The target is N-acetyltransferase GCN5 from Sporolactobacillus.

Target sequence: MAVIRKITAADAVAFLQLKRALDHETYLMLFQQDELLTTAAQMNERLKKIEKLAHTALFAAERDGQMIGFTAAIGNEQKRISHRARIVTGVLKAWRRLGYGRLLLEKAENWAKENGIFRLELAVTANNRPGMLFYGTTGFQVEGTRKAAVVQDGEHVDEFYMAKLL

Starting nanobody, numbered sequentially along the chain: QVQLVESGGGLVQAGGSLRLSCAASGYTFNIRAMGWFRQAPGKEREGVAAMYLKTGRPLYADSVKGRFTISRDKGKNTVYLQMDSLKPEDTATYYCAALVRRKGKPAEFQWGQGTQVTVSS

A model of the two together, with the target as the first chain:
Amino acid sequence: MAVIRKITAADAVAFLQLKRALDHETYLMLFQQDELLTTAAQMNERLKKIEKLAHTALFAAERDGQMIGFTAAIGNEQKRISHRARIVTGVLKAWRRLGYGRLLLEKAENWAKENGIFRLELAVTANNRPGMLFYGTTGFQVEGTRKAAVVQDGEHVDEFYMAKLL
Amino acid sequence: QVQLVESGGGLVQAGGSLRLSCAASGYTFNIRAMGWFRQAPGKEREGVAAMYLKTGRPLYADSVKGRFTISRDKGKNTVYLQMDSLKPEDTATYYCAALVRRKGKPAEFQWGQGTQVTVSS
């Protein structure tokens, strides 16, 4: 049975295991931290802090009791930019193209609207065509190119800025 | 399905050095990273150092940067932890850990049995 739900501190182990798997598969779509040395206790503390943030939320996709994907909507406390949030979405390779990414994003969008956020934004690397197609088909539009924005396997890679107005 | 055997622990005076090793056997072709965690009595297990086996890229906890060095045998599933400038605070059971890829599932650590490191003042 598939479920889309909010991530809480109780999910620390499952979320770590998911992020470590995703970091290898789609590292360009994740938070920028390596979670390899992070313990369940440390992740539990991070999730407790996130639960208290008014402008940040994490959502999981579960299948048969396994966390197989997530999205994060990362907002801002600063008043002048509190209307926008950065989106990070990752789904394990074996579960892609089955609609989980869209369901996760829909959950995050509804949450964003309820919390005064109407601009969702992200960067996707130029070589991430599946990510580009996913965000394009869910209503994100390219706003520009960030040349040599990241290092990937020793090479500089461009990023596209993408955004969606809710 | 992965077995991890640690060695190299022992008793050492503050300022001294130890080298830990960890050999992986069994279904090792799915190992993505190997590293070391430690746990002192009454404390939670914490990460010390790890290495992605594909790239050789090391990661260190802030508390050990500049003192500990993780390395590996080229092309093999053995990692080493060179621990220099040891402090009493480094006293703990050190566990080897291997991050194992699972198709369609979240990745999971497999753990060794641990080796004791004791640093006397």
């Amino acid at each position: 049975m598939a479920v889309i739900r909010k991530i809480t501190a109780a999910d620390a182990v499952a979320f770590l295991q998911l992020k470590r798997a995703l970091d290898h598969e789609t590292y360009l779509m994740l938070f920028q931290q390596d979670e390899l040395l992070t313990t369940a206790a440390q992740m539990n503390e991070r999730l407790k802090k996130i639960e208290k943030l008014a402008h940040t939320a994490l959502f999981a996709a579960e299948r048969d009791g396994q966390m197989i994907g997530f999205t994060a909507a990362i907002g801002n406390e600063q008043k002048r930019i509190s209307h926008r949030a950065r989106i990070v979405t990752g789904v394990l390779k074996a579960w892609r193209r089955l609609g989980y990414g869209r369901l996760l994003l829909e959950k995050a969008e509804n949450w964003a609207k309820e919390n005064g956020i109407f601009r969702l934004e992200l960067a996707v690397t130029a070589n991430n065509r599946p990510g580009m197609l996913f965000y394009g088909t869910t209503g994100f539009q390219v706003e520009g190119t960030r040349k040599a924005a990241v290092v990937q396997d020793g090479e500089h890679v461009d990023e596209f800025y993408m955004a969606k107005l809710l | 399905q992965v077995q991890l055997v640690e060695s190299g622990g022992g008793l050492v005076q503050a300022g001294g050095s130890l080298r830990l090793s960890c050999a992986a056997s069994g279904y090792t072709f799915n190992i993505r990273a190997m590293g070391w965690f430690r746990q002192a009595p009454g404390k939670e297990r914490e990460g010390v150092a790890a290495m992605y086996l594909k790239t050789g890229r090391p990661l260190y906890a802030d508390s050990v940067k500049g003192r500990f060095t993780i390395s590996r045998d080229k092309g093999k599933n053995t990692v080493y932890l060179q621990m220099d400038s040891l402090k009493p605070e480094d006293t703990a059971t050190y566990y080897c850990a291997a991050l194992v890829r699972r198709k369609g599932k979240p990745a999971e650590f497999q753990w060794g049995q641990g080796t004791q490191v004791t640093v006397s003042s």

All structures and binding outcomes here come from computed models of the complex, not from measurements.

## Candidate 1: position 50

Does the p.Ala50Phe variant lose affinity for the target?

Prediction: Yes, affinity is lost. In the starting nanobody, our first working design, Ala50 of CDR2 rests against target Leu36 and Leu37. With phenylalanine, no reliable binding arrangement emerges, perhaps because the rigid ring fits poorly beside these leucines.

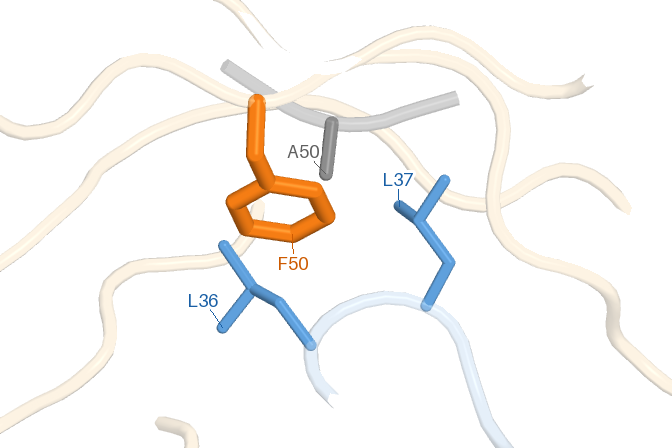
The p.Ala50Phe edit beside target Leu36 and Leu37, with the old side chain gray, the new one orange and target residues blue. The close-ups each come from a single predicted structure, whose polar contacts are dashed; only those that persist from model to model count as bonds in the text.

## Candidate 2: position 109

Hypothetically, would p.Phe109Trp make this nanobody worse at binding or better?

Prediction: Worse. Phe109 in CDR3 lies against target Arg20 and Leu36. Tryptophan is also aromatic but may be too bulky here, though the variant's placement is too uncertain to tell.

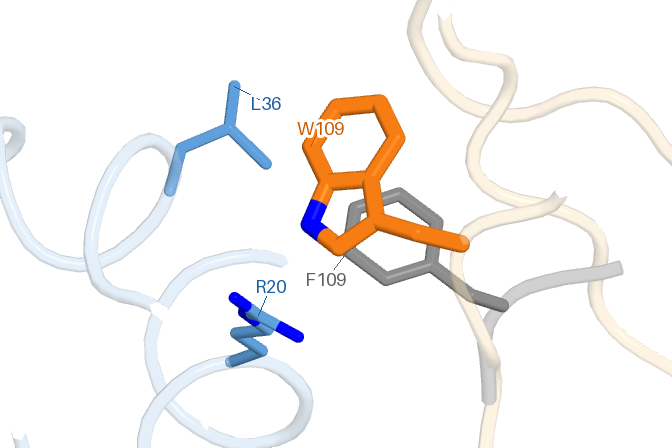
The p.Phe109Trp edit with target Arg20 and Leu36.

## Candidate 3: position 52

Does p.Tyr52Thr cost us anything in binding?

Prediction: Yes, binding weakens. Tyr52 in CDR2 hydrogen-bonds to target Asp34 and leans on Leu36. Threonine keeps a hydroxyl but is probably too short to do both jobs, and the variant does not dock convincingly.

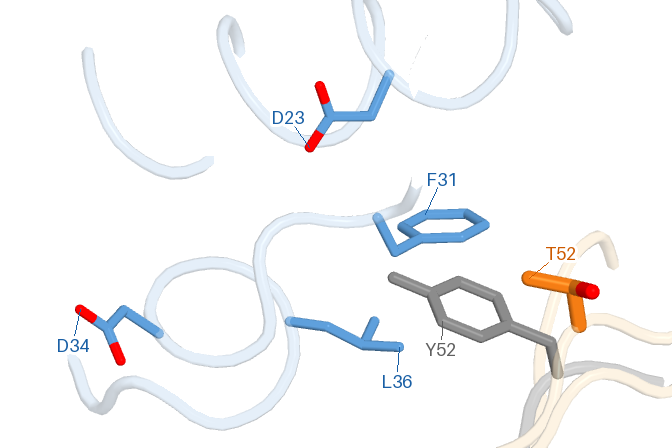
The p.Tyr52Thr edit with target Asp23, Phe31, Asp34 and Leu36.

## Candidate 4: position 52

Would p.Tyr52His be a step backward for this binder?

Prediction: Yes, binding worsens. Histidine offers a ring and can form hydrogen bonds, but it may lack tyrosine's reach toward target Asp34. The modelled complex is too doubtful to show its contacts.

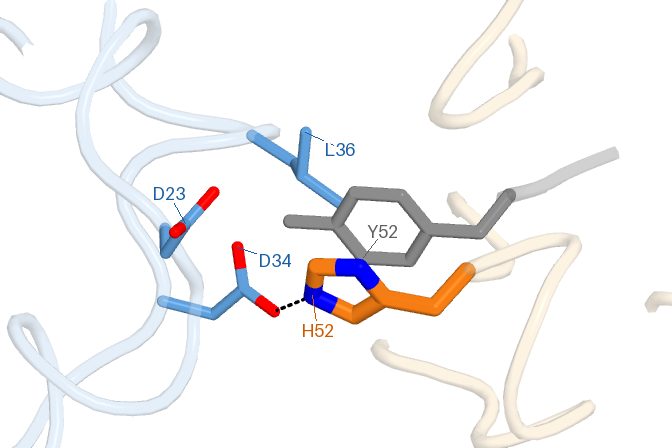
The p.Tyr52His edit with target Asp23, Asp34 and Leu36.

## Candidate 5: position 50

True or false: would the p.Ala50Val variant outperform the working design?

Prediction: False, it would underperform. Valine is hydrophobic, like target Leu36 and Leu37, yet the variant finds no dependable fit. Branching next to the backbone may be awkward where alanine has only a methyl group.

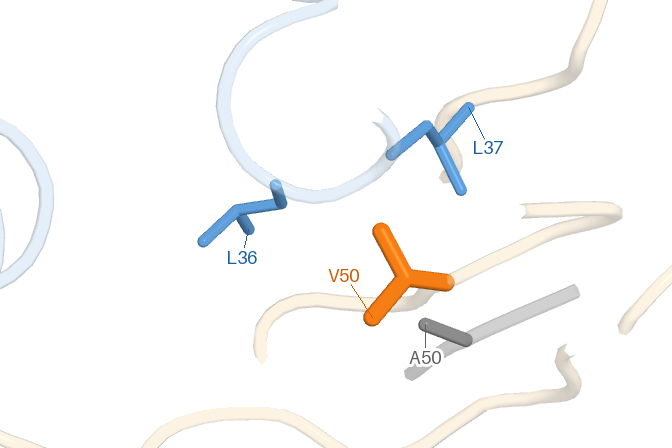
The p.Ala50Val edit with target Leu36 and Leu37.

## Candidate 6: position 50

Does the p.Ala50Thr variant lose affinity for the target?

Prediction: Yes, affinity drops. Threonine branches like valine and would bring a hydroxyl toward the target's two leucines. Either feature could hurt, but the uncertain structure cannot separate them.

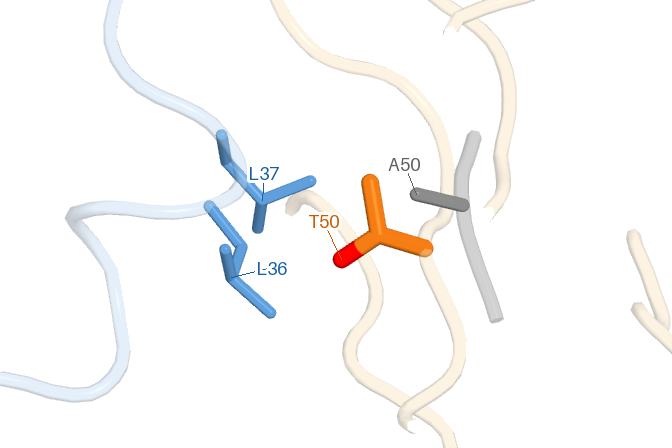
The p.Ala50Thr edit with target Leu36 and Leu37.

## Candidate 7: position 50

Would p.Ala50Leu make this nanobody worse at binding or better?

Prediction: Worse. Leucine branches one carbon farther out, yet alanine's contacts with target Leu36 and Leu37 again give way to an unreliable model. Extra hydrophobic surface alone is apparently not enough.

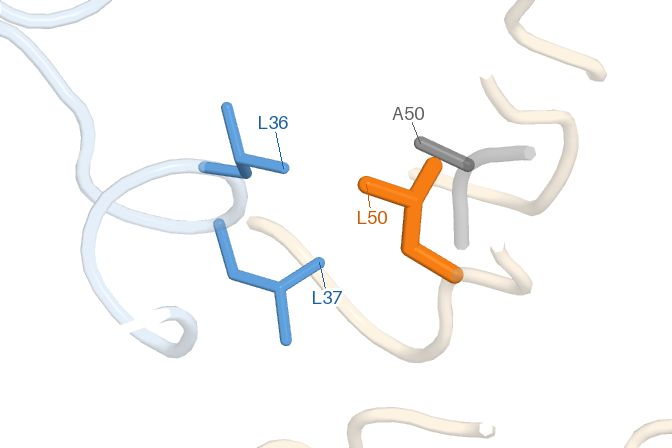
The p.Ala50Leu edit with target Leu36 and Leu37.

## Candidate 8: position 52

Does p.Tyr52Gln cost us anything in binding?

Prediction: Yes, binding suffers. Glutamine could in principle donate a hydrogen bond to target Asp34, but it has no ring to lay against Leu36. The variant cannot be placed with confidence, suggesting that a polar tip alone does not replace tyrosine.

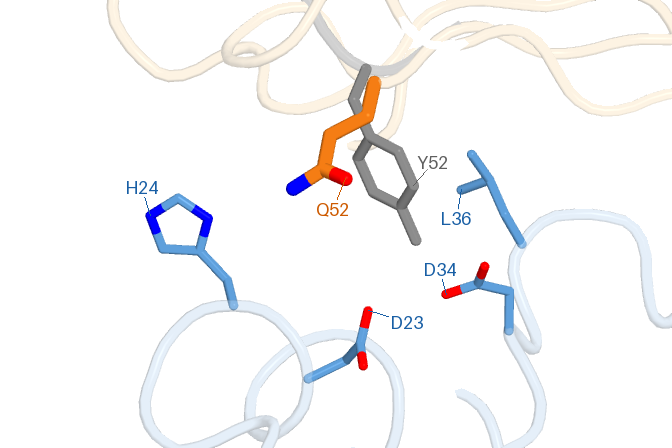
The p.Tyr52Gln variant laid onto the working design's pose, with target Asp23, His24, Asp34 and Leu36.

## Candidate 9: positions 32 and 33

Would p.Arg32Tyr/p.Ala33Leu be a step backward?

Prediction: Yes, binding worsens. In CDR1, Arg32 touches target His24 and Ala33 touches target Leu36. The pair removes a positive charge and adds bulk, leaving no trustworthy arrangement. Neither edit can be blamed individually.

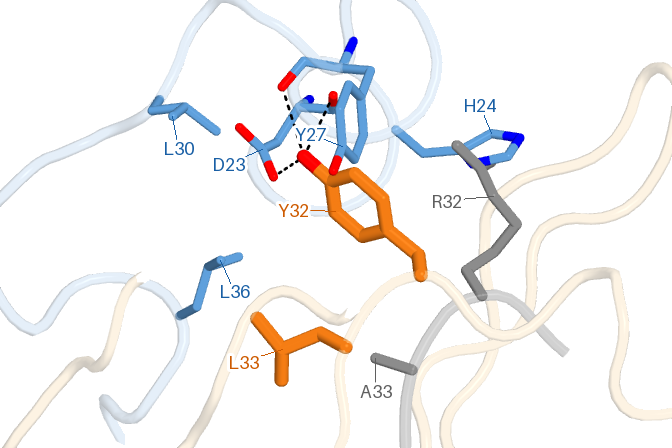
The p.Arg32Tyr/p.Ala33Leu edits with target Asp23, His24, Tyr27, Leu30 and Leu36.

## Candidate 10: position 33

True or false: would the p.Ala33Ile variant bind better than the working design?

Prediction: False, it would bind less well. Isoleucine's contacts cannot be read reliably. Together with the previous candidate, this suggests that Ala33 has little spare room against target Leu36. The starting nanobody remains the working design.

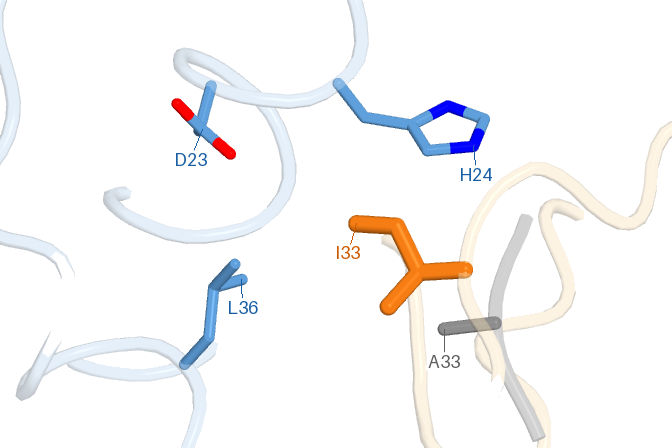
The p.Ala33Ile edit with target Asp23, His24 and Leu36.

## Candidate 11: positions 50 and 107

Does the p.Ala50Met/p.Ala107Ser variant lose affinity for the target?

Prediction: No, it gains affinity. Met50 keeps the contacts with target Leu36 and Leu37, and its flexible, unbranched chain may settle where rings and branches cannot. In CDR3, Ser107 still touches target Ala21 and adds a backbone-to-backbone hydrogen bond with target Gln17. Meanwhile, binder Phe109 loses contact with target Leu36.

This comparison cannot divide the credit between the edits. Both enter the working design.

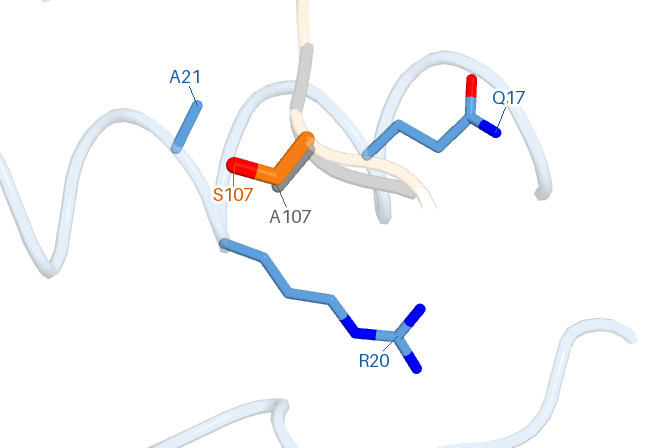
The p.Ala107Ser edit with target Gln17, Arg20 and Ala21.

## Candidate 12: position 109

Hypothetically, would p.Phe109Met make binding worse or better?

Prediction: Better. Phe109 rests on target Arg20, whereas Met109 only grazes Arg20 and Leu36, so the contacts do not explain the gain. The edit is carried forward.

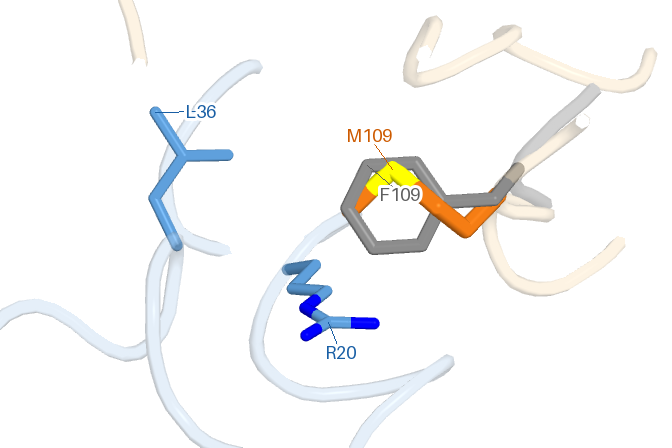
The p.Phe109Met edit with target Arg20 and Leu36.

## Candidate 13: positions 52 and 104

Does p.Tyr52Leu/p.Gly104Ile cost us anything in binding?

Prediction: Yes, binding weakens. Leu52 retains tyrosine's contacts with target His24 and Leu36 but neither touches Asp34 nor hydrogen-bonds to it. In CDR3, Ile104 preserves glycine's backbone hydrogen bond to target Trp95 and adds contact with Ala94, while binder Pro106 picks up target Leu92.

Losing Asp34 plausibly outweighs these additions, in line with the other Tyr52 replacements, although the two edits are not separated. Neither is kept.

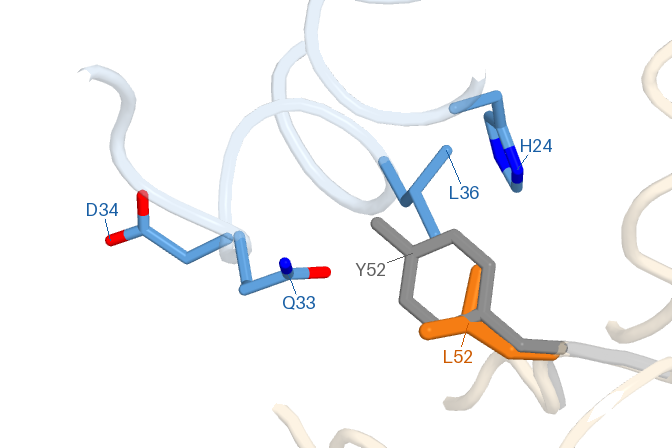
The p.Tyr52Leu edit with target His24, Gln33, Asp34 and Leu36.

## Candidate 14: position 107

Would p.Ser107Ala be a step backward for binding?

Prediction: Yes, binding worsens. Alanine still touches target Ala21, and binder Pro106 gains contact with target Leu92, but the backbone hydrogen bond to target Gln17 disappears. This reversal isolates serine's contribution to the working design. Since alanine has the same backbone groups, serine may act indirectly, through the loop's shape. Ser107 stays.

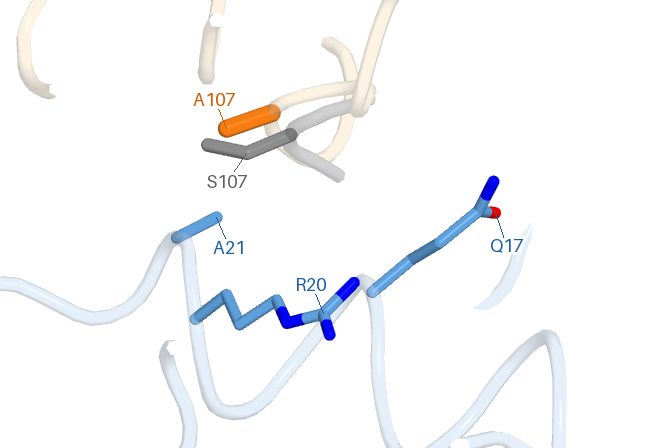
The p.Ser107Ala edit with target Gln17, Arg20 and Ala21.

## Candidate 15: position 104

True or false: would the p.Gly104Tyr variant outperform the working design?

Prediction: True, it would outperform it. Glycine offers only a backbone hydrogen bond to target Trp95. Tyrosine keeps that bond and lies against both Ala94 and Trp95, while binder Pro106 gains contact with target Leu92. Covering this nonpolar patch of helix probably accounts for the improvement. Tyr104 joins the working design.

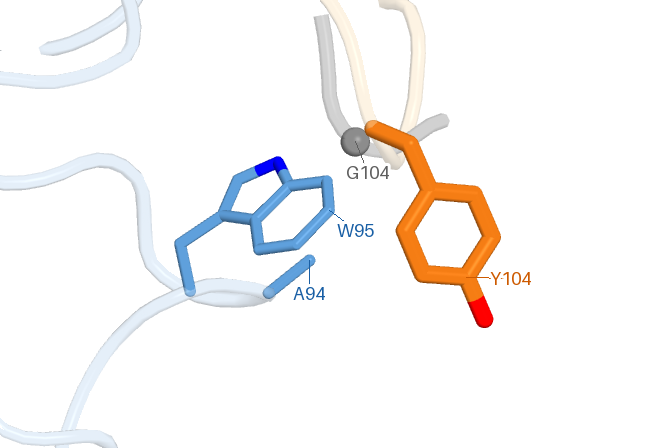
The p.Gly104Tyr edit with target Ala94 and Trp95.

## Candidate 16: positions 50 and 107

Does the p.Met50Gln/p.Ser107Asn variant lose affinity for the target?

Prediction: Yes, and the loss is large. In the working design, Met50 meets target Leu36 and Leu37, and Ser107 meets target Ala21. The variant has no credible docked arrangement. Glutamine's polar amide may suit the leucines poorly, and asparagine may crowd Ala21, but their separate effects are unknown. Neither edit is kept.

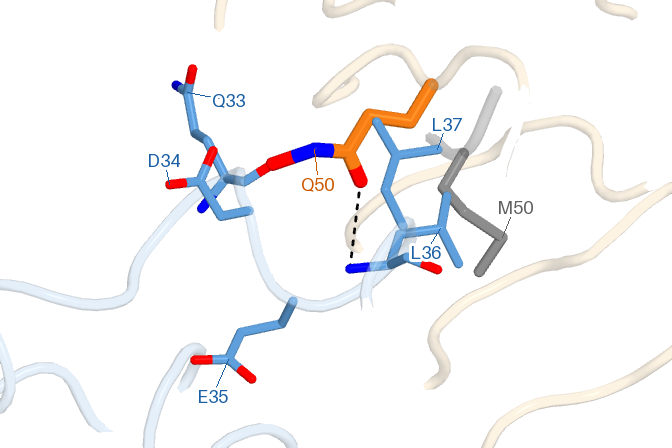
The p.Met50Gln edit with target Gln33, Asp34, Glu35, Leu36 and Leu37.

## What the predictions favor

The best design is candidate 15, carrying p.Ala50Met/p.Gly104Tyr/p.Ala107Ser/p.Phe109Met. It is predicted to bind far better than the starting nanobody, through a confidently modelled interface.

Final sequence: QVQLVESGGGLVQAGGSLRLSCAASGYTFNIRAMGWFRQAPGKEREGVAMMYLKTGRPLYADSVKGRFTISRDKGKNTVYLQMDSLKPEDTATYYCAALVRRKYKPSEMQWGQGTQVTVSS

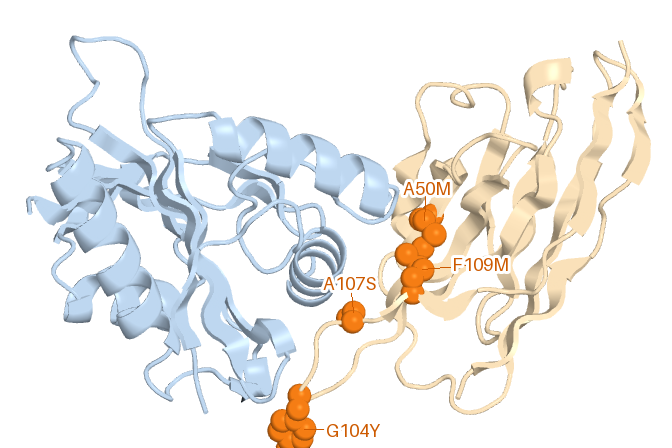
The final complex, with the target pale blue, the binder pale orange and side chains that differ from the start as orange spheres.

The predictions favor a binder that surrounds the target's loop residues Leu36 and Leu37 with nonpolar side chains, here Ala33, Phe37, Met50, Leu59 and Leu99. Nearby target Asp34 takes polar partners: a hydrogen bond from Tyr52 and a salt bridge from Arg57.

CDR3 extends the interface. The predictions favor tyrosine at 104 against target Ala94 and Trp95, a small serine at 107 beside target Ala21, and flexible methionine at 109 by target Arg20. Serine's backbone bond to target Gln17 is absent from the final model, so it may not explain that preference. Binder Lys105 touches target Gln66, and binder Pro106 sits against target Gln17, Leu18 and Leu92. Positions 37, 57, 59, 99, 105 and 106 are never edited, so their roles rest on modelled contacts alone.

On the binder, the predictions argue against replacing Tyr52, enlarging Ala33 or putting tryptophan at 109. At position 50, they discourage aromatic, branched and probably polar side chains. Methionine is the only replacement there that appears in an improved design, and it is first introduced together with Ser107.